Substitutions in a minibinder against a Defluviimonas NTF2 family protein

The site on this nuclear transport factor 2 family protein from Defluviimonas poses a problem of mixed chemistry. Methionine, leucine and phenylalanine side chains lie among polar and charged groups, spread over helices, strands and loops. A binder has to cover nonpolar surface without burying polar atoms that lack a partner.

Target sequence: MTKLISAIVLPLAFVCEASAQESTEDVLMANLRGVGALDVDQILATYDDEATLITPTKIYSGRDAIRDFYEEFVQEFSQPDITMNSDGMNISGNTALLIWSGESPRNIYEYATETYIVESGKIVRHSFAGKITPKQ

Starting minibinder, 92 residues: DEDEDDEEEKEKIKSKLKELEELEDKLKKLLKETKDNDELKKIIKRLIFFAKFIIVFFPLGSEEFGEFLEELKKKYKKLRKLFKKAKKKEKE

In silico complex, binder last:
Amino acid sequence: MTKLISAIVLPLAFVCEASAQESTEDVLMANLRGVGALDVDQILATYDDEATLITPTKIYSGRDAIRDFYEEFVQEFSQPDITMNSDGMNISGNTALLIWSGESPRNIYEYATETYIVESGKIVRHSFAGKITPKQ
Amino acid sequence: DEDEDDEEEKEKIKSKLKELEELEDKLKKLLKETKDNDELKKIIKRLIFFAKFIIVFFPLGSEEFGEFLEELKKKYKKLRKLFKKAKKKEKE
């Protein structure tokens, strides 16, 4: 009886780790679908209620605060003359990294990084930083 | 080592990319043609962003690229209906 329990545990542990990375990729893709649609509700659906977004100038604690961040993003990126480049995307376990650059009428994003930590199918922590130059 | 499936796949990818680029161009032209209708301009600008986003963030030949291209096509069809409705109101 005890030998069967031990054998089952080892395969389940391996499946759980692979499932964690696949879940992280699914959450990142769902988030990017919301961003591409410029749909704040769709973006926020990927965040935990108590998620934290950390930027160099402000900490957004909770989904309601993160809404304010994305409403500003949508206003900026709904303007004409937007350029964007994906400079890297990588996922390890429950952590995702996205690197991009771009330009809007309001800012030049020479280099921007985003790190996401995913738990239980939701983003729980999000870090944003980059070299962003305001346009006058 | 090439075969018929590889060449056919390359042509399908080129066709989808061309279709996406043509949709973006159509949207840009429609934006220039839209006068004094801020709501329509907002919709057009959002679809232009979506088209650019698809090209940048989803690999060519991926299932996601194809899915988002079809979503963009559906949104464009709806936009054209709104545009035609706005033009009919101008005649009244």

All structures, and all judgments of whether binding rises, falls or holds, are computed rather than measured. Each mutant is made from the incumbent, the best design so far, and compared with it. Substitutions are always in the binder, and the target's residues are labelled as such.

1. F50Y adds a hydroxyl to a helix 2 ring that rests on target G36. Predicted binding is unchanged, and the starting design remains the incumbent. Y50 covers the same glycine, so the hydroxyl seems tolerated but unneeded. Elsewhere, binder E71 gains a salt bridge to target R33, and binder K45 leaves target P80.

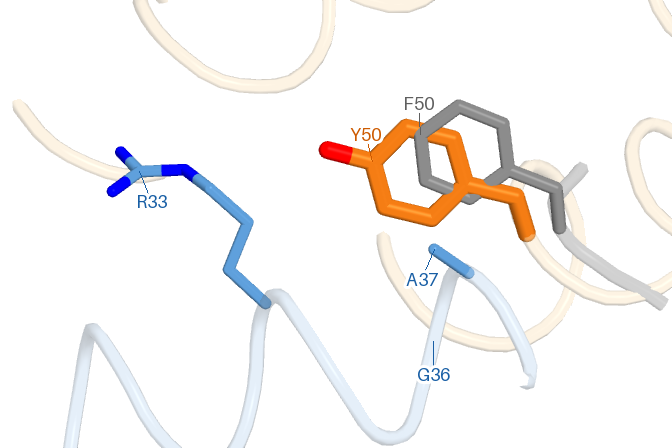
F50Y near target R33, G36 and A37, with the old side chain gray, the new one orange and target residues blue. Here and below, any dashes link polar atoms that lie close in one sampled model; the description keeps to bonds found in a majority of the models.

2. E71D shortens a helix 3 acid that has no steady contact with the target. There is no predicted gain or loss, so E71 stays. The aspartate finds no partner either, which probably explains the indifference. Binder K45 again loses target P80.

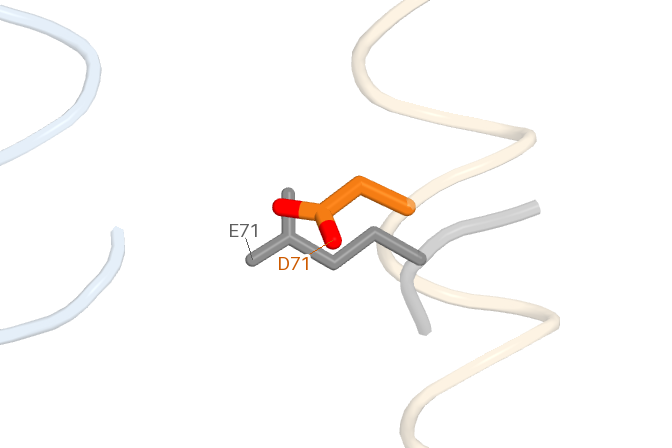
E71D, with no target residue close enough to draw.

3. F49M replaces a helix 2 ring nestled among target G36, L38, F77, I82 and M84. The predicted loss is large, and the mutant cannot be placed reliably on the target. Methionine is also nonpolar, which suggests that this patch needs the breadth or rigidity of a ring.

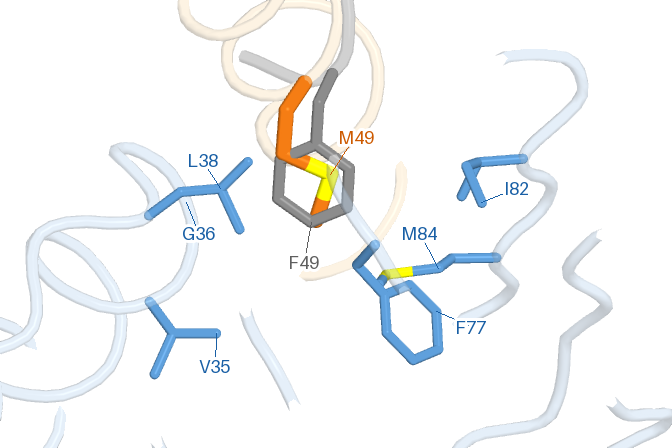
F49M among target G36, L38, F77, I82 and M84.

4. V56S puts a small polar side chain where a helix 2 valine lies against target strand residues M84, N85 and S86. Predicted binding is improved, and the mutant becomes the incumbent. S56 still touches target M84 and now hydrogen bonds to its backbone, while its own backbone bonds to that of target S86. Satisfying the strand's polar groups is a plausible source of the gain. Binder F68 also reaches target L32, though binder K45 and K52 lose their respective links to target P80 and the target I82 backbone.

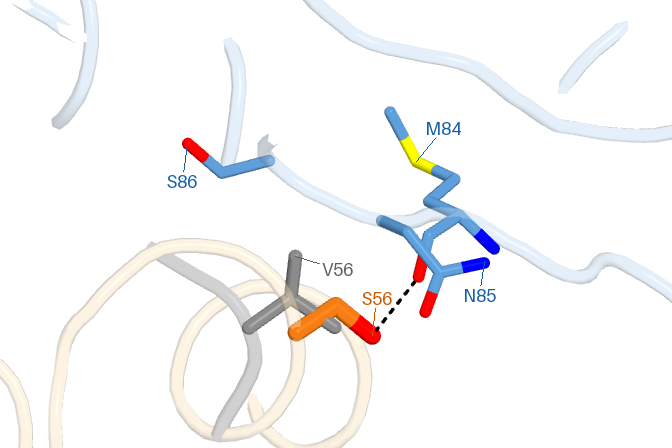
V56S beside target M84, N85 and S86.

5. F49L puts a branched aliphatic side chain in place of the ring that meets target G36, L38, F77, I82 and M84. Predicted binding is greatly reduced, and no dependable model of the complex emerges. As with methionine, hydrophobicity alone appears unable to replace the shape of phenylalanine.

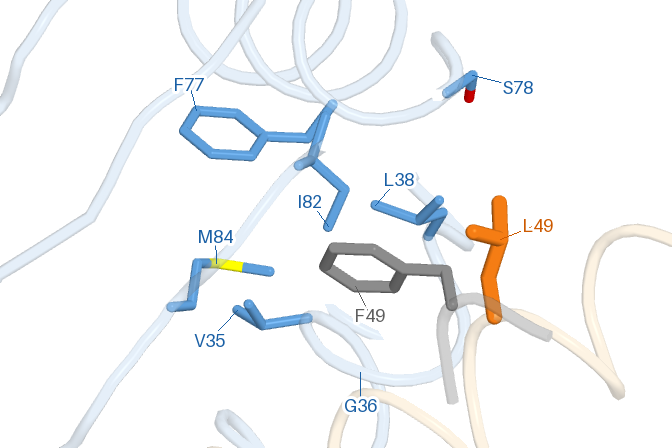
F49L among target G36, L38, F77, I82 and M84.

6. E67Q removes the charge from a helix 3 residue that forms a salt bridge with target R33. Predicted binding holds about level, and E67 is kept. The glutamine only grazes the arginine. The bridge is apparently worth little, as is common when water competes for both charges.

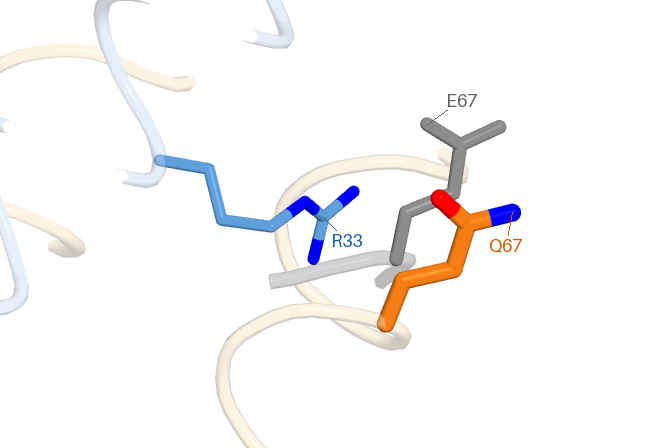
E67Q next to target R33.

7. F53V+S56I+F68E alters both contacting helices. In the incumbent, F53 covers target L32, V35, G36 and M84, binder S56 bonds to the strand at target M84 and S86, and binder F68 lies on target L32 and R33. The result is a large predicted loss, with no trustworthy placement. Lost ring surface, a missing hydroxyl and a new charge could each contribute, but their effects cannot be separated.

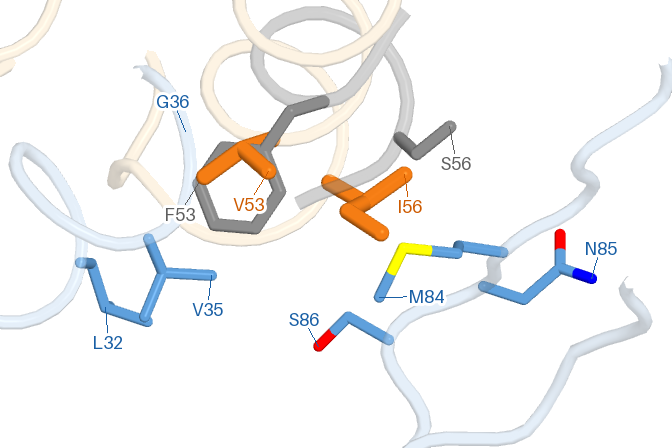
F53V and S56I with target L32, V35, G36, M84, N85 and S86.

8. F58L trims a helix 2 ring that only brushes target M29, L32 and M89. Predicted binding is greatly improved, making this the new incumbent. L58 itself has no steady contact, but the interface shifts around it: binder F49 reaches target F73, binder S56 meets target N85, and binder L60 settles on target M89. The bond from binder S56 to the target M84 backbone disappears, as do the contacts of binder F57 with target M84 and W100. Perhaps the bulky ring hinders the seating of its neighbours.

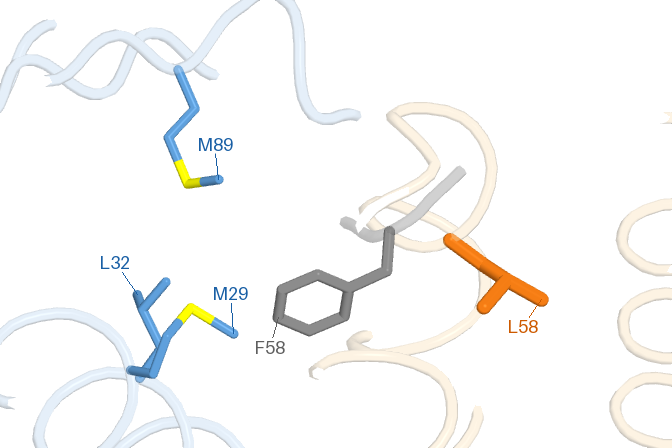
F58L near target M29, L32 and M89.

9. R46K+F65Y+F68Q changes a helix 2 arginine that touches target L38 and bonds to its backbone, along with two helix 3 rings. Both rings cover target M29 and L32, with F65 extending to target M89 and F68 to target R33. Predicted binding falls sharply. K46 preserves the arginine's contacts, whereas Y65 has no steady partner and Q68 merely skims target R33. The added polarity on helix 3 is the likelier cause, though neither ring substitution is isolated.

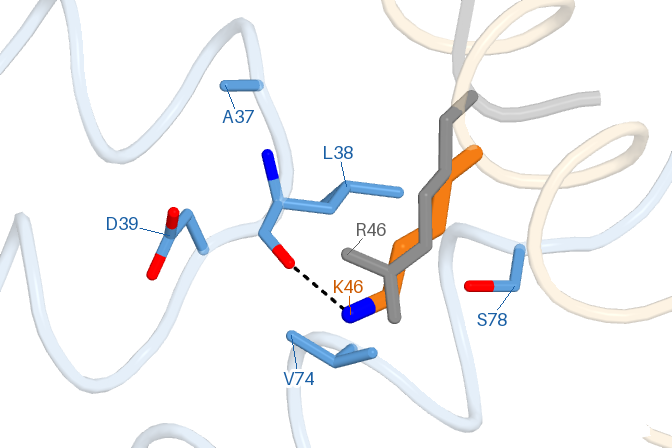
R46K with target A37, L38, D39, V74 and S78.

10. F49E+F50L+E64T replaces the ring set among target G36, L38, F73, F77, I82 and M84, its neighbour on target G36, and a helix 3 acid that touches target M29 near the like charges of target E25 and D26. A large predicted loss follows, and the binding geometry is unresolved. A carboxylate should suit the nonpolar patch poorly, but the other substitutions may share the blame.

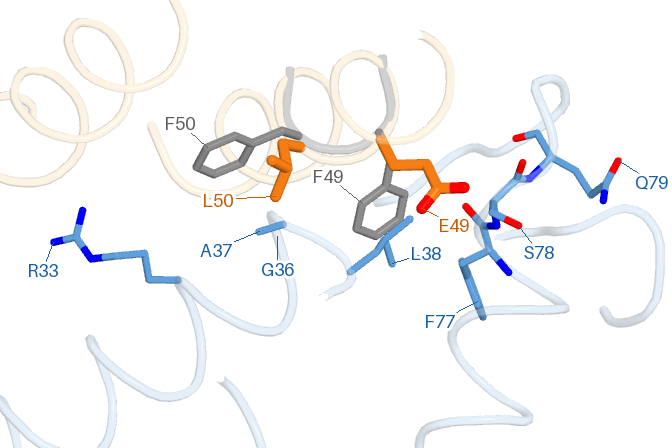
F49E and F50L laid onto the earlier design's pose, near target G36, A37, L38 and F77.

11. L60Q exchanges a helix 2 leucine resting on target M89 for an amide of similar size. Predicted binding is greatly reduced. Q60 makes no lasting contact, binder F49 loses target F73, and binder S56 leaves target N85 while recovering its bond to the target M84 backbone. Much of the rearrangement seen with F58L is thus undone, suggesting that a nonpolar residue here helps seat the helix.

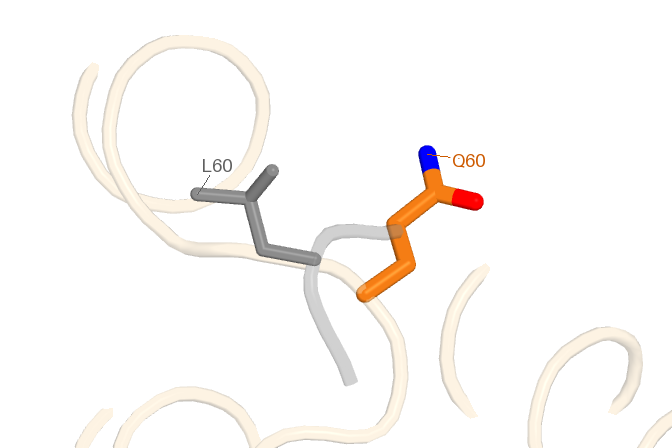
L60Q with the old binder laid onto the new pose and no target residue close enough to draw.

12. F50W+S62D+F68M enlarges the ring on target G36, charges a loop position in glancing contact with target E25, and replaces the ring on target M29, L32 and R33. The predicted loss is large. W50 extends to target A37, and binder E64 pairs with target R33. However, D62 touches target M29 with its charge close to target E25, and M68 retains only target R33. Repulsion and lost nonpolar cover may together outweigh the additions.

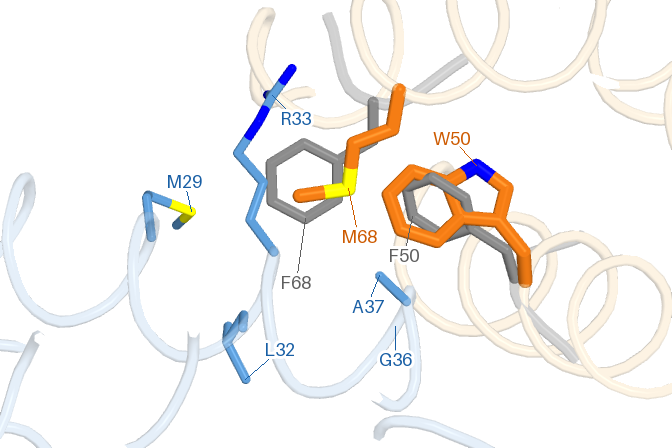
F68M and F50W with target M29, L32, R33, G36 and A37.

13. F49D+F57H+E67Y changes the ring in the patch around target L38, F77 and I82, a helix 2 ring on target S86 and L98, and the acid paired with target R33. Predicted binding drops steeply, leaving no reliable complex to inspect. Aspartate at 49 is a natural suspect given the earlier replacements there, so little can be concluded about H57 or Y67.

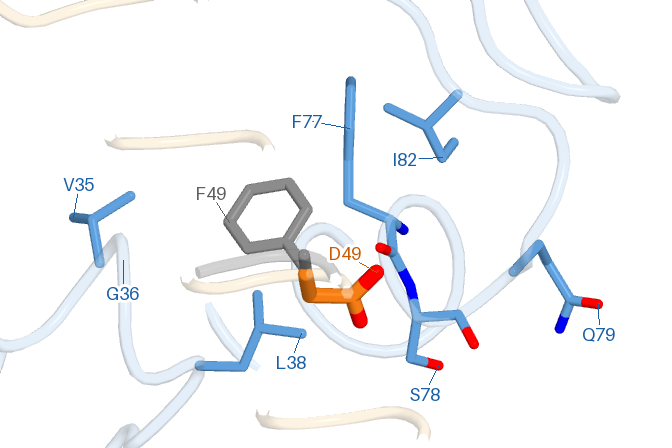
F49D laid onto the earlier design's pose, among target G36, L38, F77 and I82.

14. F68L makes a smaller, still nonpolar residue of the helix 3 ring spanning target M29, L32 and R33. Predicted binding is reduced. L68 touches only the arginine, so the loss probably comes from uncovering the methionine and leucine on the target helix.

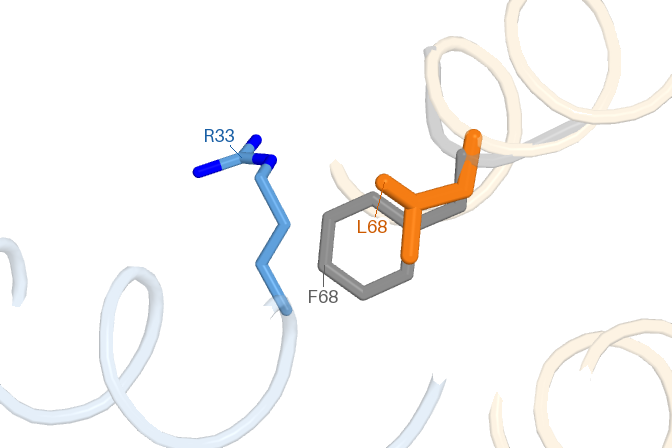
F68L near target R33, with the old binder laid onto the new pose.

15. K42Y+K45S+P59Q falls entirely in helix 2, where K42 and P59 have no steady contacts and K45 just reaches target S78. The outcome is a predicted gain, and all three substitutions pass into the incumbent. Y42 rests on target S78 and S45 on target Q79, while Q59 has no steady partner. Binder R46 now lies against target S78 and hydrogen bonds to it and to the target A37 backbone, although binder L60 leaves target M89. A closer fit around target S78 may explain the gain, but no single substitution can be credited.

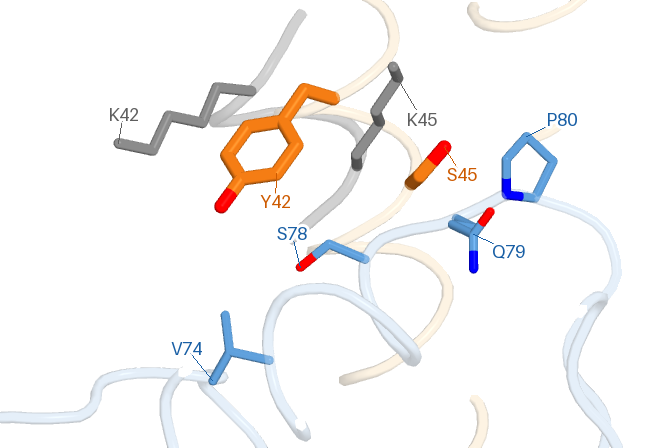
K45S and K42Y beside target V74, S78, Q79 and P80.

16. L58P places proline at a helix 2 position with no steady target contact. Predicted binding is much reduced. P58 makes only slight contact with target S86. Binder Q59 gains hydrogen bonds to that serine, and binder S56 swaps its bond to it for one between backbones, while binder L60 comes off target S86 and G88. Proline lacks an amide hydrogen and restricts the backbone, so it probably distorts this end of the helix.

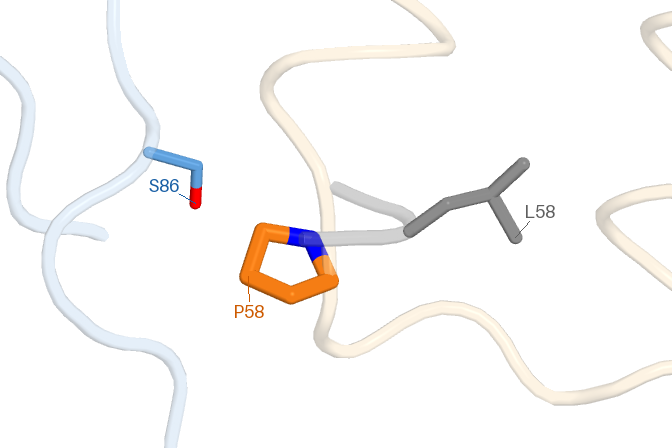
L58P near target S86.

17. R46K, now alone, replaces an arginine that touches target L38 and S78 and hydrogen bonds to target S78 and the backbones of target A37 and L38. Predicted binding is essentially unchanged, and R46 stays. Lysine keeps just the packing and backbone bond at target L38, and binder F57 loses target M89. The arginine's extra bonds seem dispensable, which also supports blaming helix 3 in mutant 9.

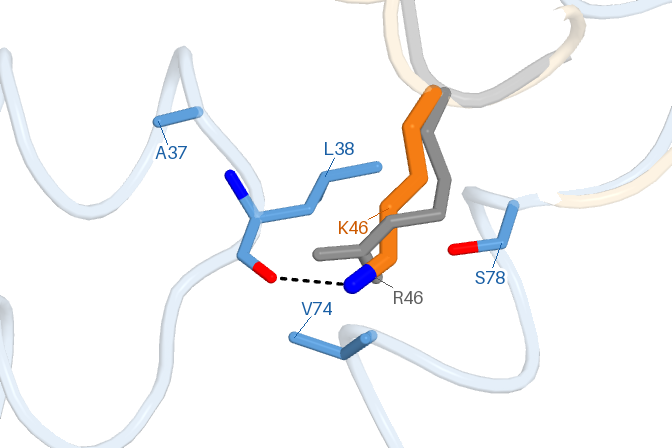
R46K with target A37, L38, V74 and S78.

18. E9L swaps an acid for leucine on helix 1, at a position without steady target contact. Neither a predicted gain nor a loss results, and the incumbent stands. L9 also engages nothing on the target, presumably because this helix lies outside the interface.

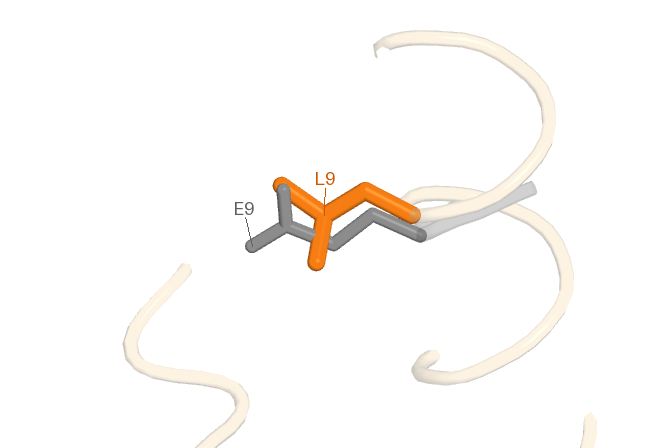
E9L, with no target residue near enough to show.

19. F68Y adds a hydroxyl to the ring lying across target M29, L32 and R33. This brings a predicted loss. Y68 keeps only target R33, and binder F50, E64 and F65 lose target A37, M29 and M89, respectively. Aromatic character alone seems insufficient, perhaps because the polar tip cannot sit against the nonpolar residues.

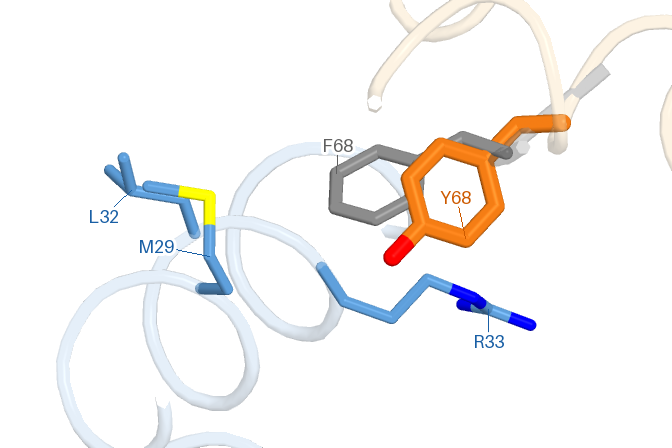
F68Y beside target M29, L32 and R33.

The best design overall is mutant 15, which carries K42Y+K45S+V56S+F58L+P59Q. Its predicted binding is greatly improved over the start, and its interface is modelled with confidence.

Final sequence: DEDEDDEEEKEKIKSKLKELEELEDKLKKLLKETKDNDELKYIISRLIFFAKFIISFLQLGSEEFGEFLEELKKKYKKLRKLFKKAKKKEKE

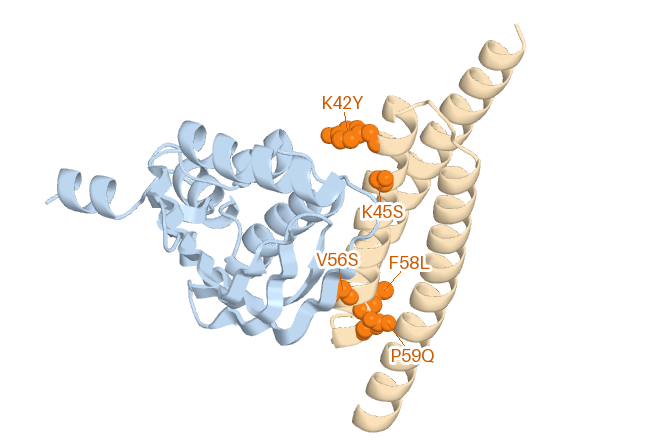
The whole final complex, with the target pale blue, the binder pale orange and side chains that differ from the start as orange spheres.

The predictions favor a core of phenylalanines with polar contacts at its edge. The firmest requirements are binder F49, among target G36, L38, F77, I82 and M84, and binder F68, across target M29, L32 and R33. Binder F53, F57 and F65 extend this surface, though they are changed only in combinations. Along the target strand, the predictions prefer serine to valine at binder position 56, leucine to phenylalanine at 58, and leucine to glutamine at 60. Binder Y42, S45 and Q59 are favored as a set.

There is latitude at binder position 46, where arginine or lysine can bond to the target L38 backbone, at 50, which accepts tyrosine, and at 67, which can give up its charge. For predicted binding, the things to avoid are aliphatic replacements at 49 or 68, a hydroxyl on the ring at 68, a polar amide at 60, proline at 58 and, less certainly, new acids facing the nonpolar patches or target E25.